Side-chain changes in a minibinder against a CheW-like domain

A loop glycine, with only backbone to offer a partner, is the most distinctive residue of this site on the CheW-like domain-containing protein from an unclassified Oleiphilus. The structures and all effects on binding described here come from computational prediction, not measurement.

The target, possibly one domain of the full protein: MPADSAIQYVSFSLAEETYAYEVKLVREIITYREPTPVPGSNPEIAGILNVRGEIVPVLSAEKHIQVSTAEAHQRILILDSSRGAAGIAVEHVGEIFLVEPSKINIEADSSKNVVGTVLHRDNLVILLEGL

The starting binder, 94 residues long: SNYFSNGVSDEEFLKFIRKYAKSASDVIMILMVLASNGPKGIEFLKFMAKKVIKEAKEEFKKNGFSKEDERYLEILEDFLEDLKDPNKDFSFFN

That glycine is target G40, whose backbone hydrogen bonds to binder loop residues N6 and N37. The binder's first helix lays F16 and Y20 across the preceding target loop and strand residue I48. Its second helix covers target I45, I55 and P57, and its C-terminal loop reaches target E44, L59, H64 and R83. Each candidate is made from the best design so far, the incumbent, and judged against it.

For K19E, computed binding to the target is about unaltered. Neither lysine nor glutamate at this first-helix position keeps a contact with the target, which probably explains why the charge reversal matters so little. K19 stays.

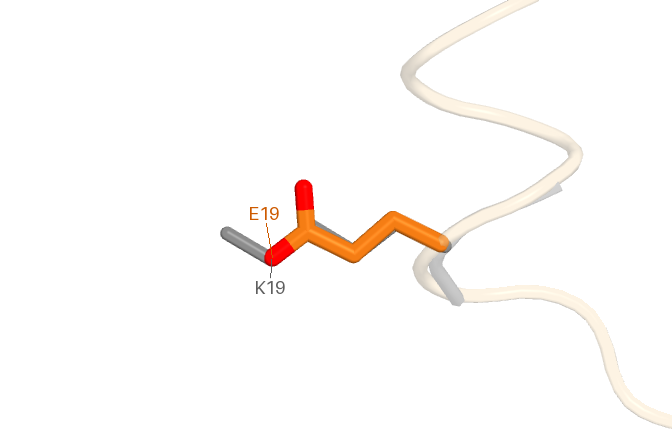
Binder change K19E, with the old side chain gray and the new one orange; target residues, otherwise blue, are too distant to appear. Throughout, dashed lines are the polar contacts of just the one model drawn; the text goes by what most predictions agree on, which may be fewer bonds.

F16Y is predicted to hurt binding badly. In the first helix, F16 lies against target T36, P37, V38, P39 and I48. Tyrosine gains a hydrogen bond to the P37 backbone but loses T36. I suspect that bond cannot repay the cost of stripping water from a hydroxyl in such nonpolar surroundings. F16 is retained.

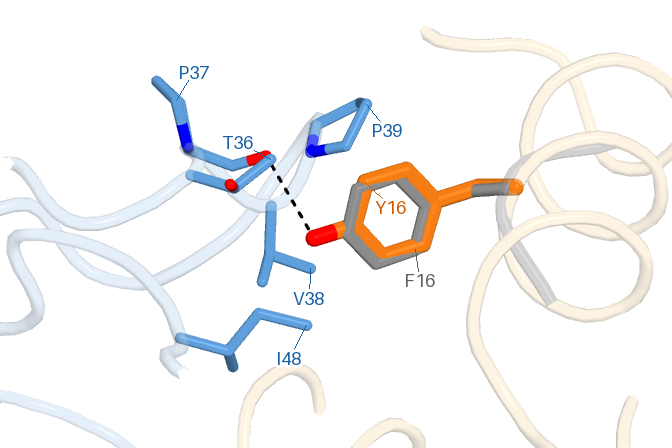
F16Y beside target T36, P37, V38, P39 and I48.

Once N6R+M32A+D89S is in the sequence, affinity is expected to be far lower. In the incumbent, N6 bonds to target G40, while second-helix M32 and the backbone of loop residue D89 engage target R83. The candidate cannot be placed reliably, so there are no new contacts to read and no one change to blame. It is dropped.

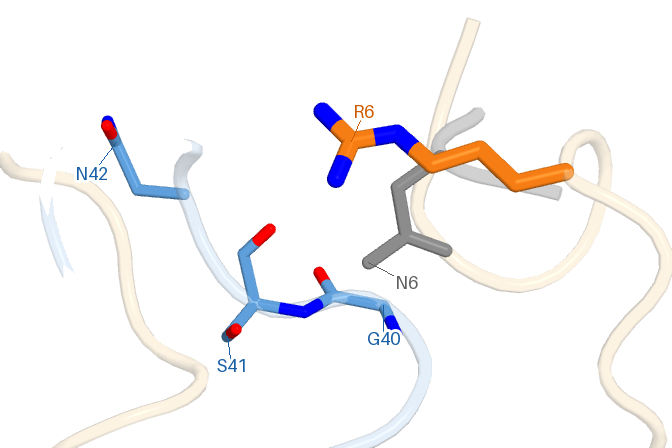
N6R overlaid on the incumbent's pose, near target G40, S41 and N42.

The calculation for Y20W+D26G+F93L gives much weaker binding. These changes replace Y20 on target T36 and I48, D26 on target I55, and F93 on the target patch around I45 and L59. Glycine might also loosen the second helix, but with no trustworthy model of the complex, that is conjecture. The incumbent stands.

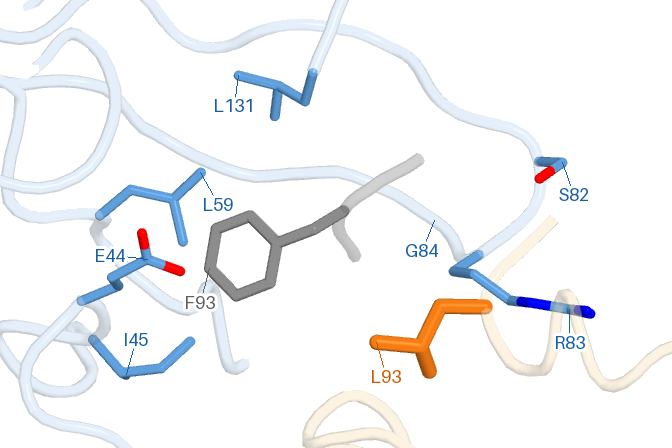
F93L overlaid on the incumbent's pose, with target E44, I45, L59, R83 and L131.

D26G+D89S+F93L, when modelled, also hurts binding severely, and again its placement is uncertain. Binder Y20 is intact here, so a large loss does not require the tryptophan. The shared D26G+F93L pair is a reasonable suspect, although D89S has also appeared in a poor candidate. None of these is kept.

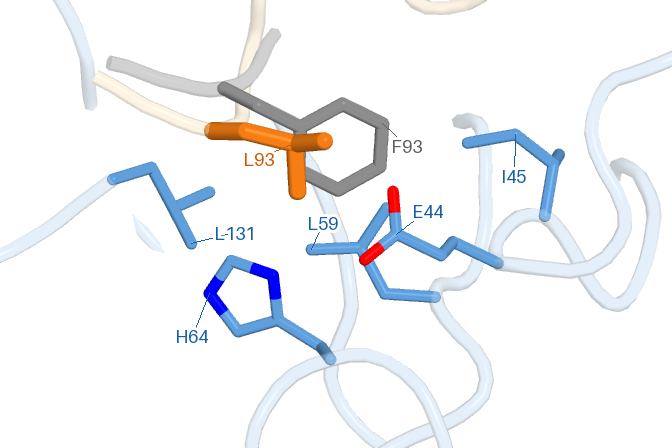
F93L among target E44, I45, L59, H64 and L131.

With N6T in place, predicted affinity is higher. Threonine still rests against target G40 but gives up asparagine's backbone hydrogen bond. Elsewhere, binder V33 trades target P57 for S41, and binder M29 leaves target I55. These contacts do not explain the gain, though they suggest that the hydrogen bond is dispensable. This candidate becomes the incumbent.

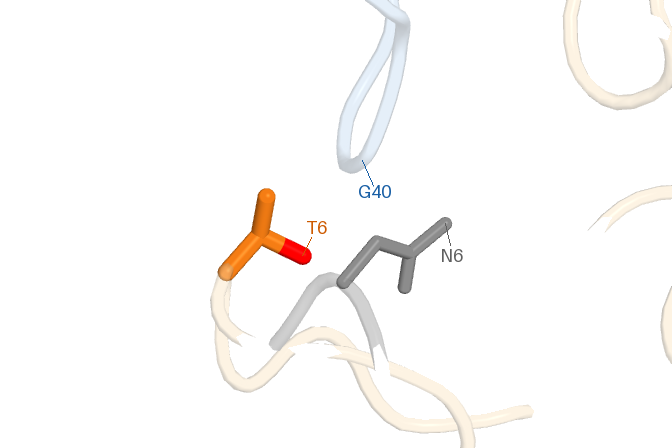
N6T next to target G40.

For Y20V, computed binding is far weaker. The tyrosine reaches from the first helix to target T36 and I48, whereas valine only grazes I48 and I55. A short, branched side chain apparently cannot span the gap, and a new salt bridge from binder D89 to target R83 does not compensate. Y20 stays.

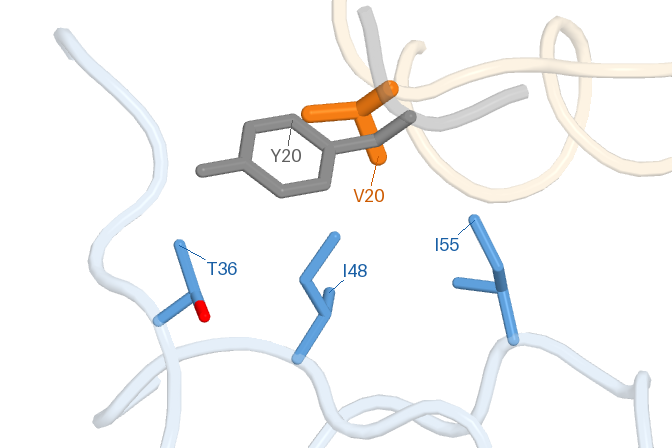
Y20V with target T36, I48 and I55.

N37Q is predicted to do serious harm to binding. From the loop after the second helix, N37 bonds to the backbone of target G40 and N42 and rests on N42. Glutamine retains only the G40 bond. The amide is the same, so the extra methylene probably puts it out of register with the target loop. N37 remains.

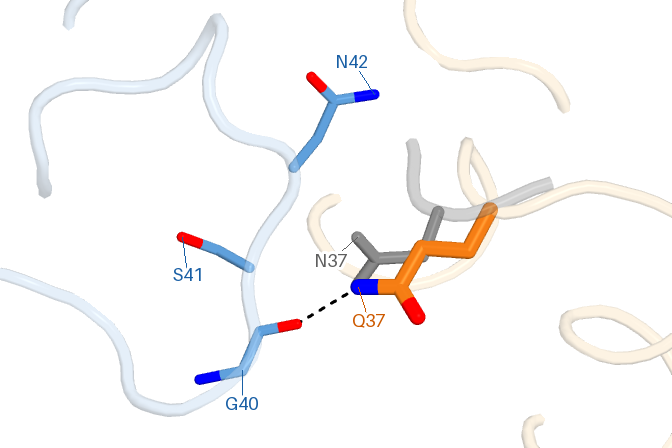
N37Q alongside target G40, S41 and N42.

Once T6N+S91D+F93R is introduced, expected affinity rises. The restored N6 bonds to target G40 again. In the binder's C-terminal loop, S91 only brushes target R83 and D91 has no lasting contact. R93 gives up the phenylalanine's contact with target I45, keeps E44, L59 and H64, and forms a salt bridge with E44. That charge pairing may help, but its share cannot be separated. All three changes pass into the new incumbent.

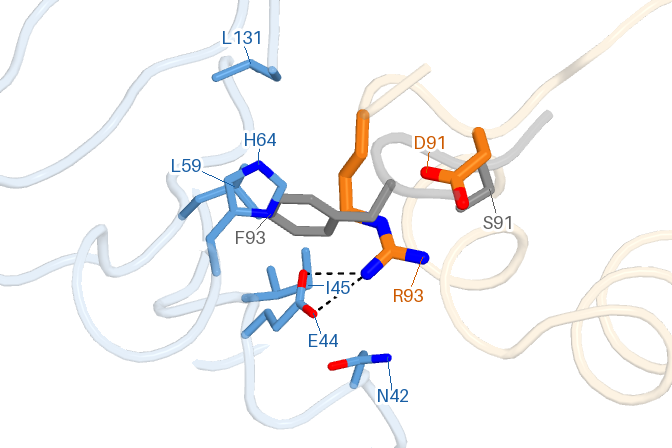
F93R and S91D with target N42, E44, I45, L59, H64 and L131.

The calculation for N94Q shows essentially unaltered binding. The binder's last residue skims target K112 as asparagine and target L131 as glutamine. Neither amide seems engaged enough to matter, and the incumbent keeps N94.

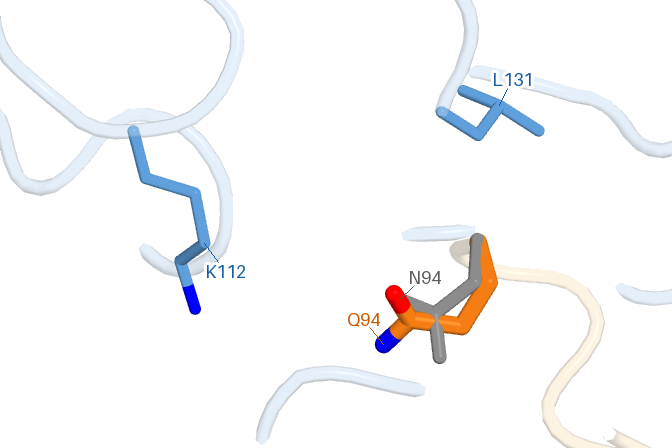
N94Q near target K112 and L131.

M29T+V33W+D89I hurts modelled binding greatly. In the second helix, V33 sits on target V38 and I45, but tryptophan reaches instead to P57, L59, R83, A86 and L131. Binder T29 still meets target P57, while I89 loses the backbone bond to target R83. The binder shifts and its N6 leaves target G40, so the bulky indole may be winning local contacts at the expense of the overall fit. The candidate is set aside.

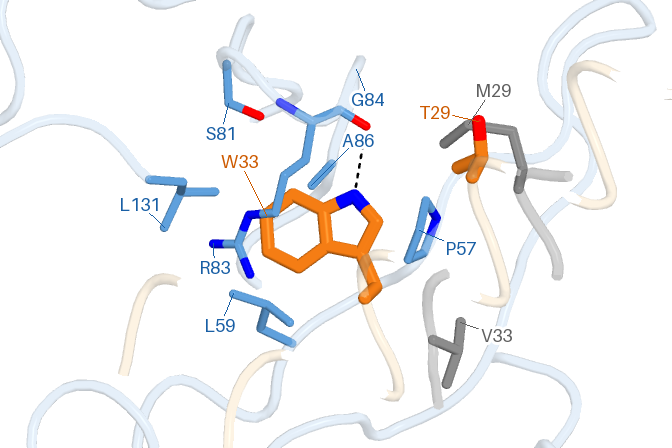
V33W and M29T with target P57, L59, R83, A86 and L131.

With S5Y+L34I+R93F in the sequence, predicted affinity is higher. Binder loop position 5 makes no steady contact either way. In the second helix, L34 hardly reaches target P39, whereas I34 settles on V38 and G40. The returning F93 gives up the salt bridge to target E44 and lies on hydrophobic I45, P57, L59 and L131. The pose shifts, bringing binder M29 onto target I48 and binder D89 into a salt bridge with target R83. Better nonpolar packing is a plausible cause, though no single change is isolated. This is now the incumbent.

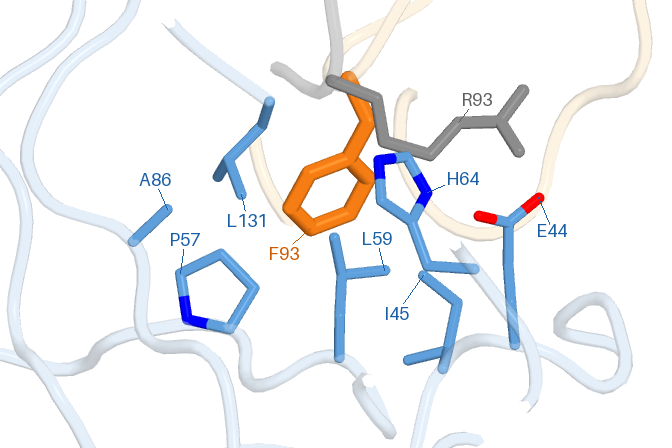
R93F among target E44, I45, P57, L59, H64 and L131.

For M29A+E70K+F93L, computed binding is much weaker. M29 spans target I48, I55 and P57, and alanine keeps only I55. L93 holds target I45 and L59 and meets E44, but loses P57 and L131. Binder position 70, in the fourth helix, stays clear of the target with either charge. Thinner hydrophobic packing is the likely cause, and the incumbent is unchanged.

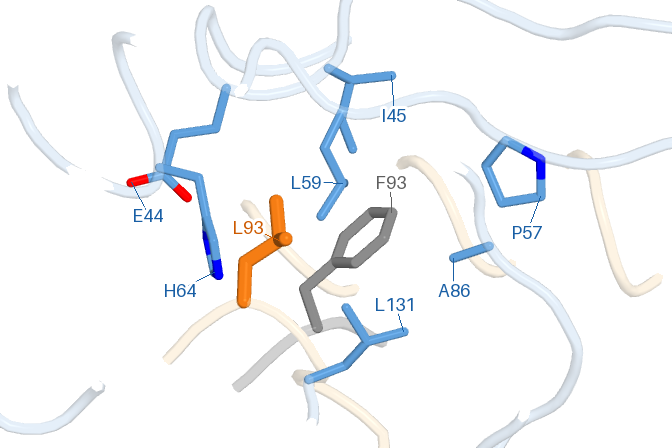
F93L with target E44, I45, P57, L59, A86 and L131.

K22S+D26L+I30V is predicted to hurt binding heavily. Serine loses the loop lysine's glancing contacts with target N50, G53 and I55. In the second helix, L26 adds target I48 to the aspartate's I55 contact, and V30 sits more firmly on target V38 than I30 does. However, binder F16 loses target V38 and I48, and binder Y20 loses target T36. I read this as the second helix gaining ground at the first one's expense. The changes are discarded.

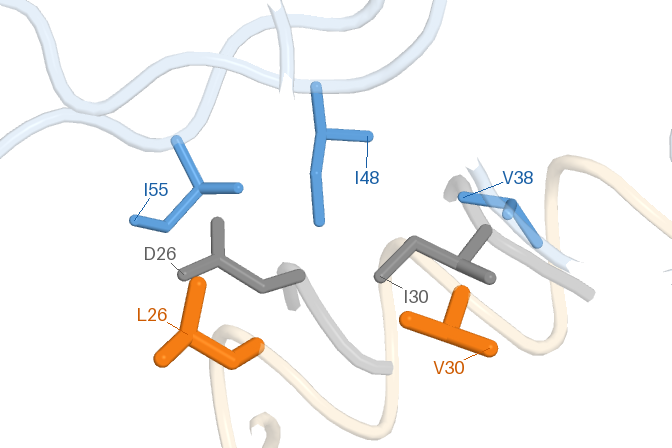
D26L and I30V with target V38, I48 and I55, the incumbent overlaid on the candidate's pose.

Once M29F is made, expected affinity is far lower. The ring keeps target I55 and P57 but misses I48. Binder F93 also comes off target P57, and binder D89 loses its salt bridge. Flexible methionine presumably follows this strand surface in a way that a rigid ring cannot, so hydrophobicity alone seems insufficient. M29 stays.

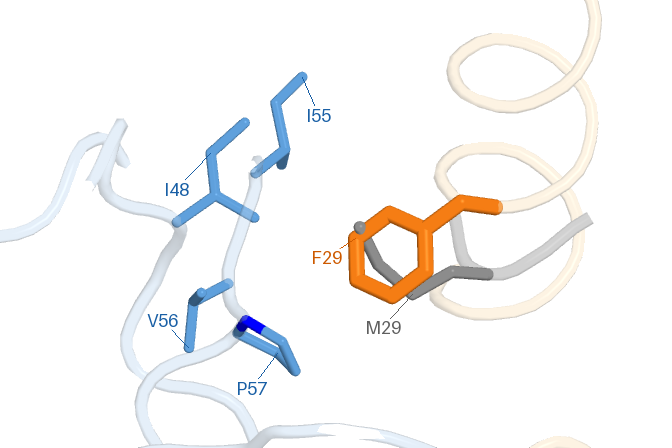
M29F against target I48, I55, V56 and P57.

The calculation for F93Y gives much weaker binding. Tyrosine hydrogen bonds to target E44 and lies against L59 and H64, abandoning I45, P57 and L131, while binder M29 loses target I48 and I55. The hydroxyl may draw the ring toward the polar rim. Arginine occupies that rim in an earlier incumbent, so I would blame the disturbed packing in this pose more than polarity itself. F93 is kept.

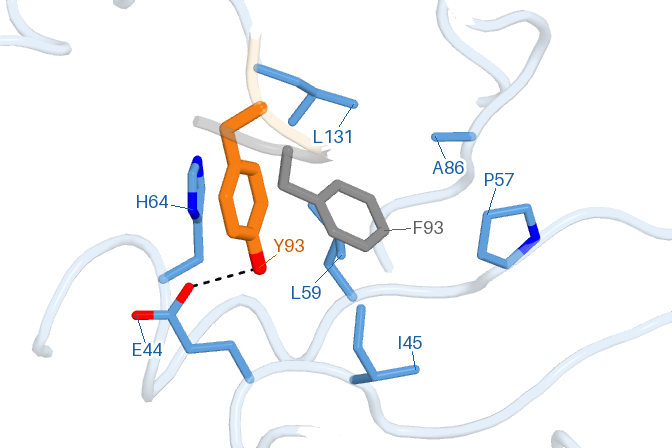
F93Y among target E44, I45, P57, L59, H64 and L131.

V33I+F90V+F92I, when modelled, hurts binding sharply. I33 adds target V38 and I45 to valine's P57 contact, and binder position 90 only skims target R83 with either residue. In the same binder loop, F92 lies on target P57 and R83, but I92 scarcely reaches R83, and the D89 salt bridge disappears. Losing a flat aromatic face beside the arginine may be the main cost, though the changes are not tested separately. The incumbent stands.

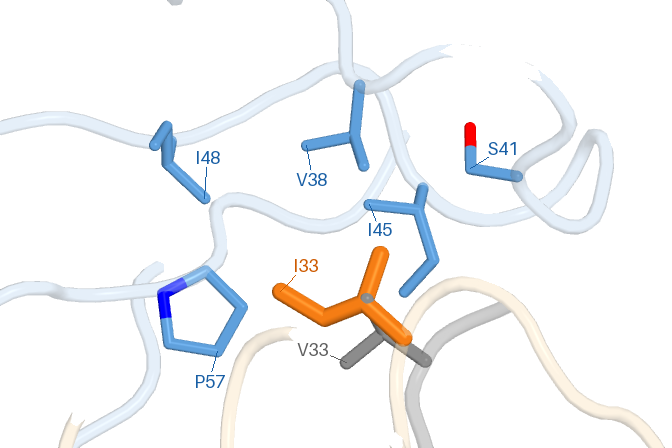
V33I with target V38, S41, I45, I48 and P57.

The best design overall is the S5Y+L34I+R93F candidate: SNYFYNGVSDEEFLKFIRKYAKSASDVIMILMVIASNGPKGIEFLKFMAKKVIKEAKEEFKKNGFSKEDERYLEILEDFLEDLKDPNKDFDFFN

Because positions 6 and 93 return to their starting residues, it differs from the starting binder by S5Y+L34I+S91D. Its predicted binding is far stronger than the start's, and its interface is modelled with confidence. Here the backbone of binder D91 also hydrogen bonds to target R83.

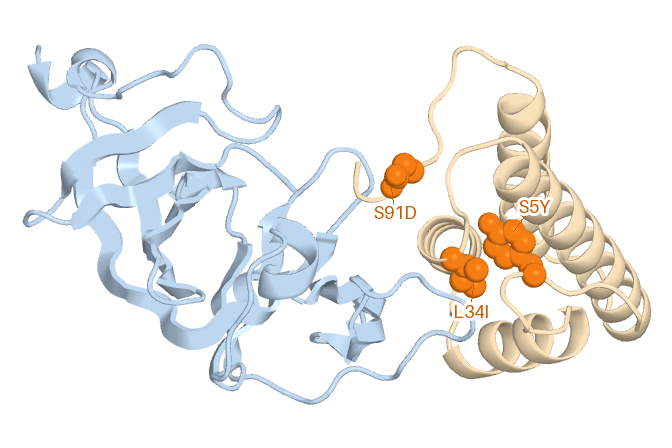
The whole final complex, with the target pale blue, the binder pale orange and side chains that differ from the start as orange spheres.

For this target, the predictions favor a closely fitted hydrophobic centre with polar contacts at its edges. On the binder's first helix, that means phenylalanine at 16 against target P37 to P39 and I48, and tyrosine's reach at 20 toward target T36. On the second, it means flexible methionine at 29 across target I48, I55 and P57 and, on the evidence of combined changes only, aspartate at 26, valine at 33 and isoleucine at 34. In the C-terminal loop, they favor phenylalanine at 93 on target I45, P57, L59 and L131, with binder F92 and D89 attending target R83.

Near target G40, binder position 6 accepts threonine or asparagine, with threonine ahead in the direct comparison. Asparagine is preferred to glutamine at binder position 37, although it is not among the final design's steady contacts. The predictions argue against adding a hydroxyl at binder position 16 or 93, shortening 20, or putting a ring at 29 and, less certainly, against extra bulk in the second helix that gains local contacts while unseating the rest of the interface.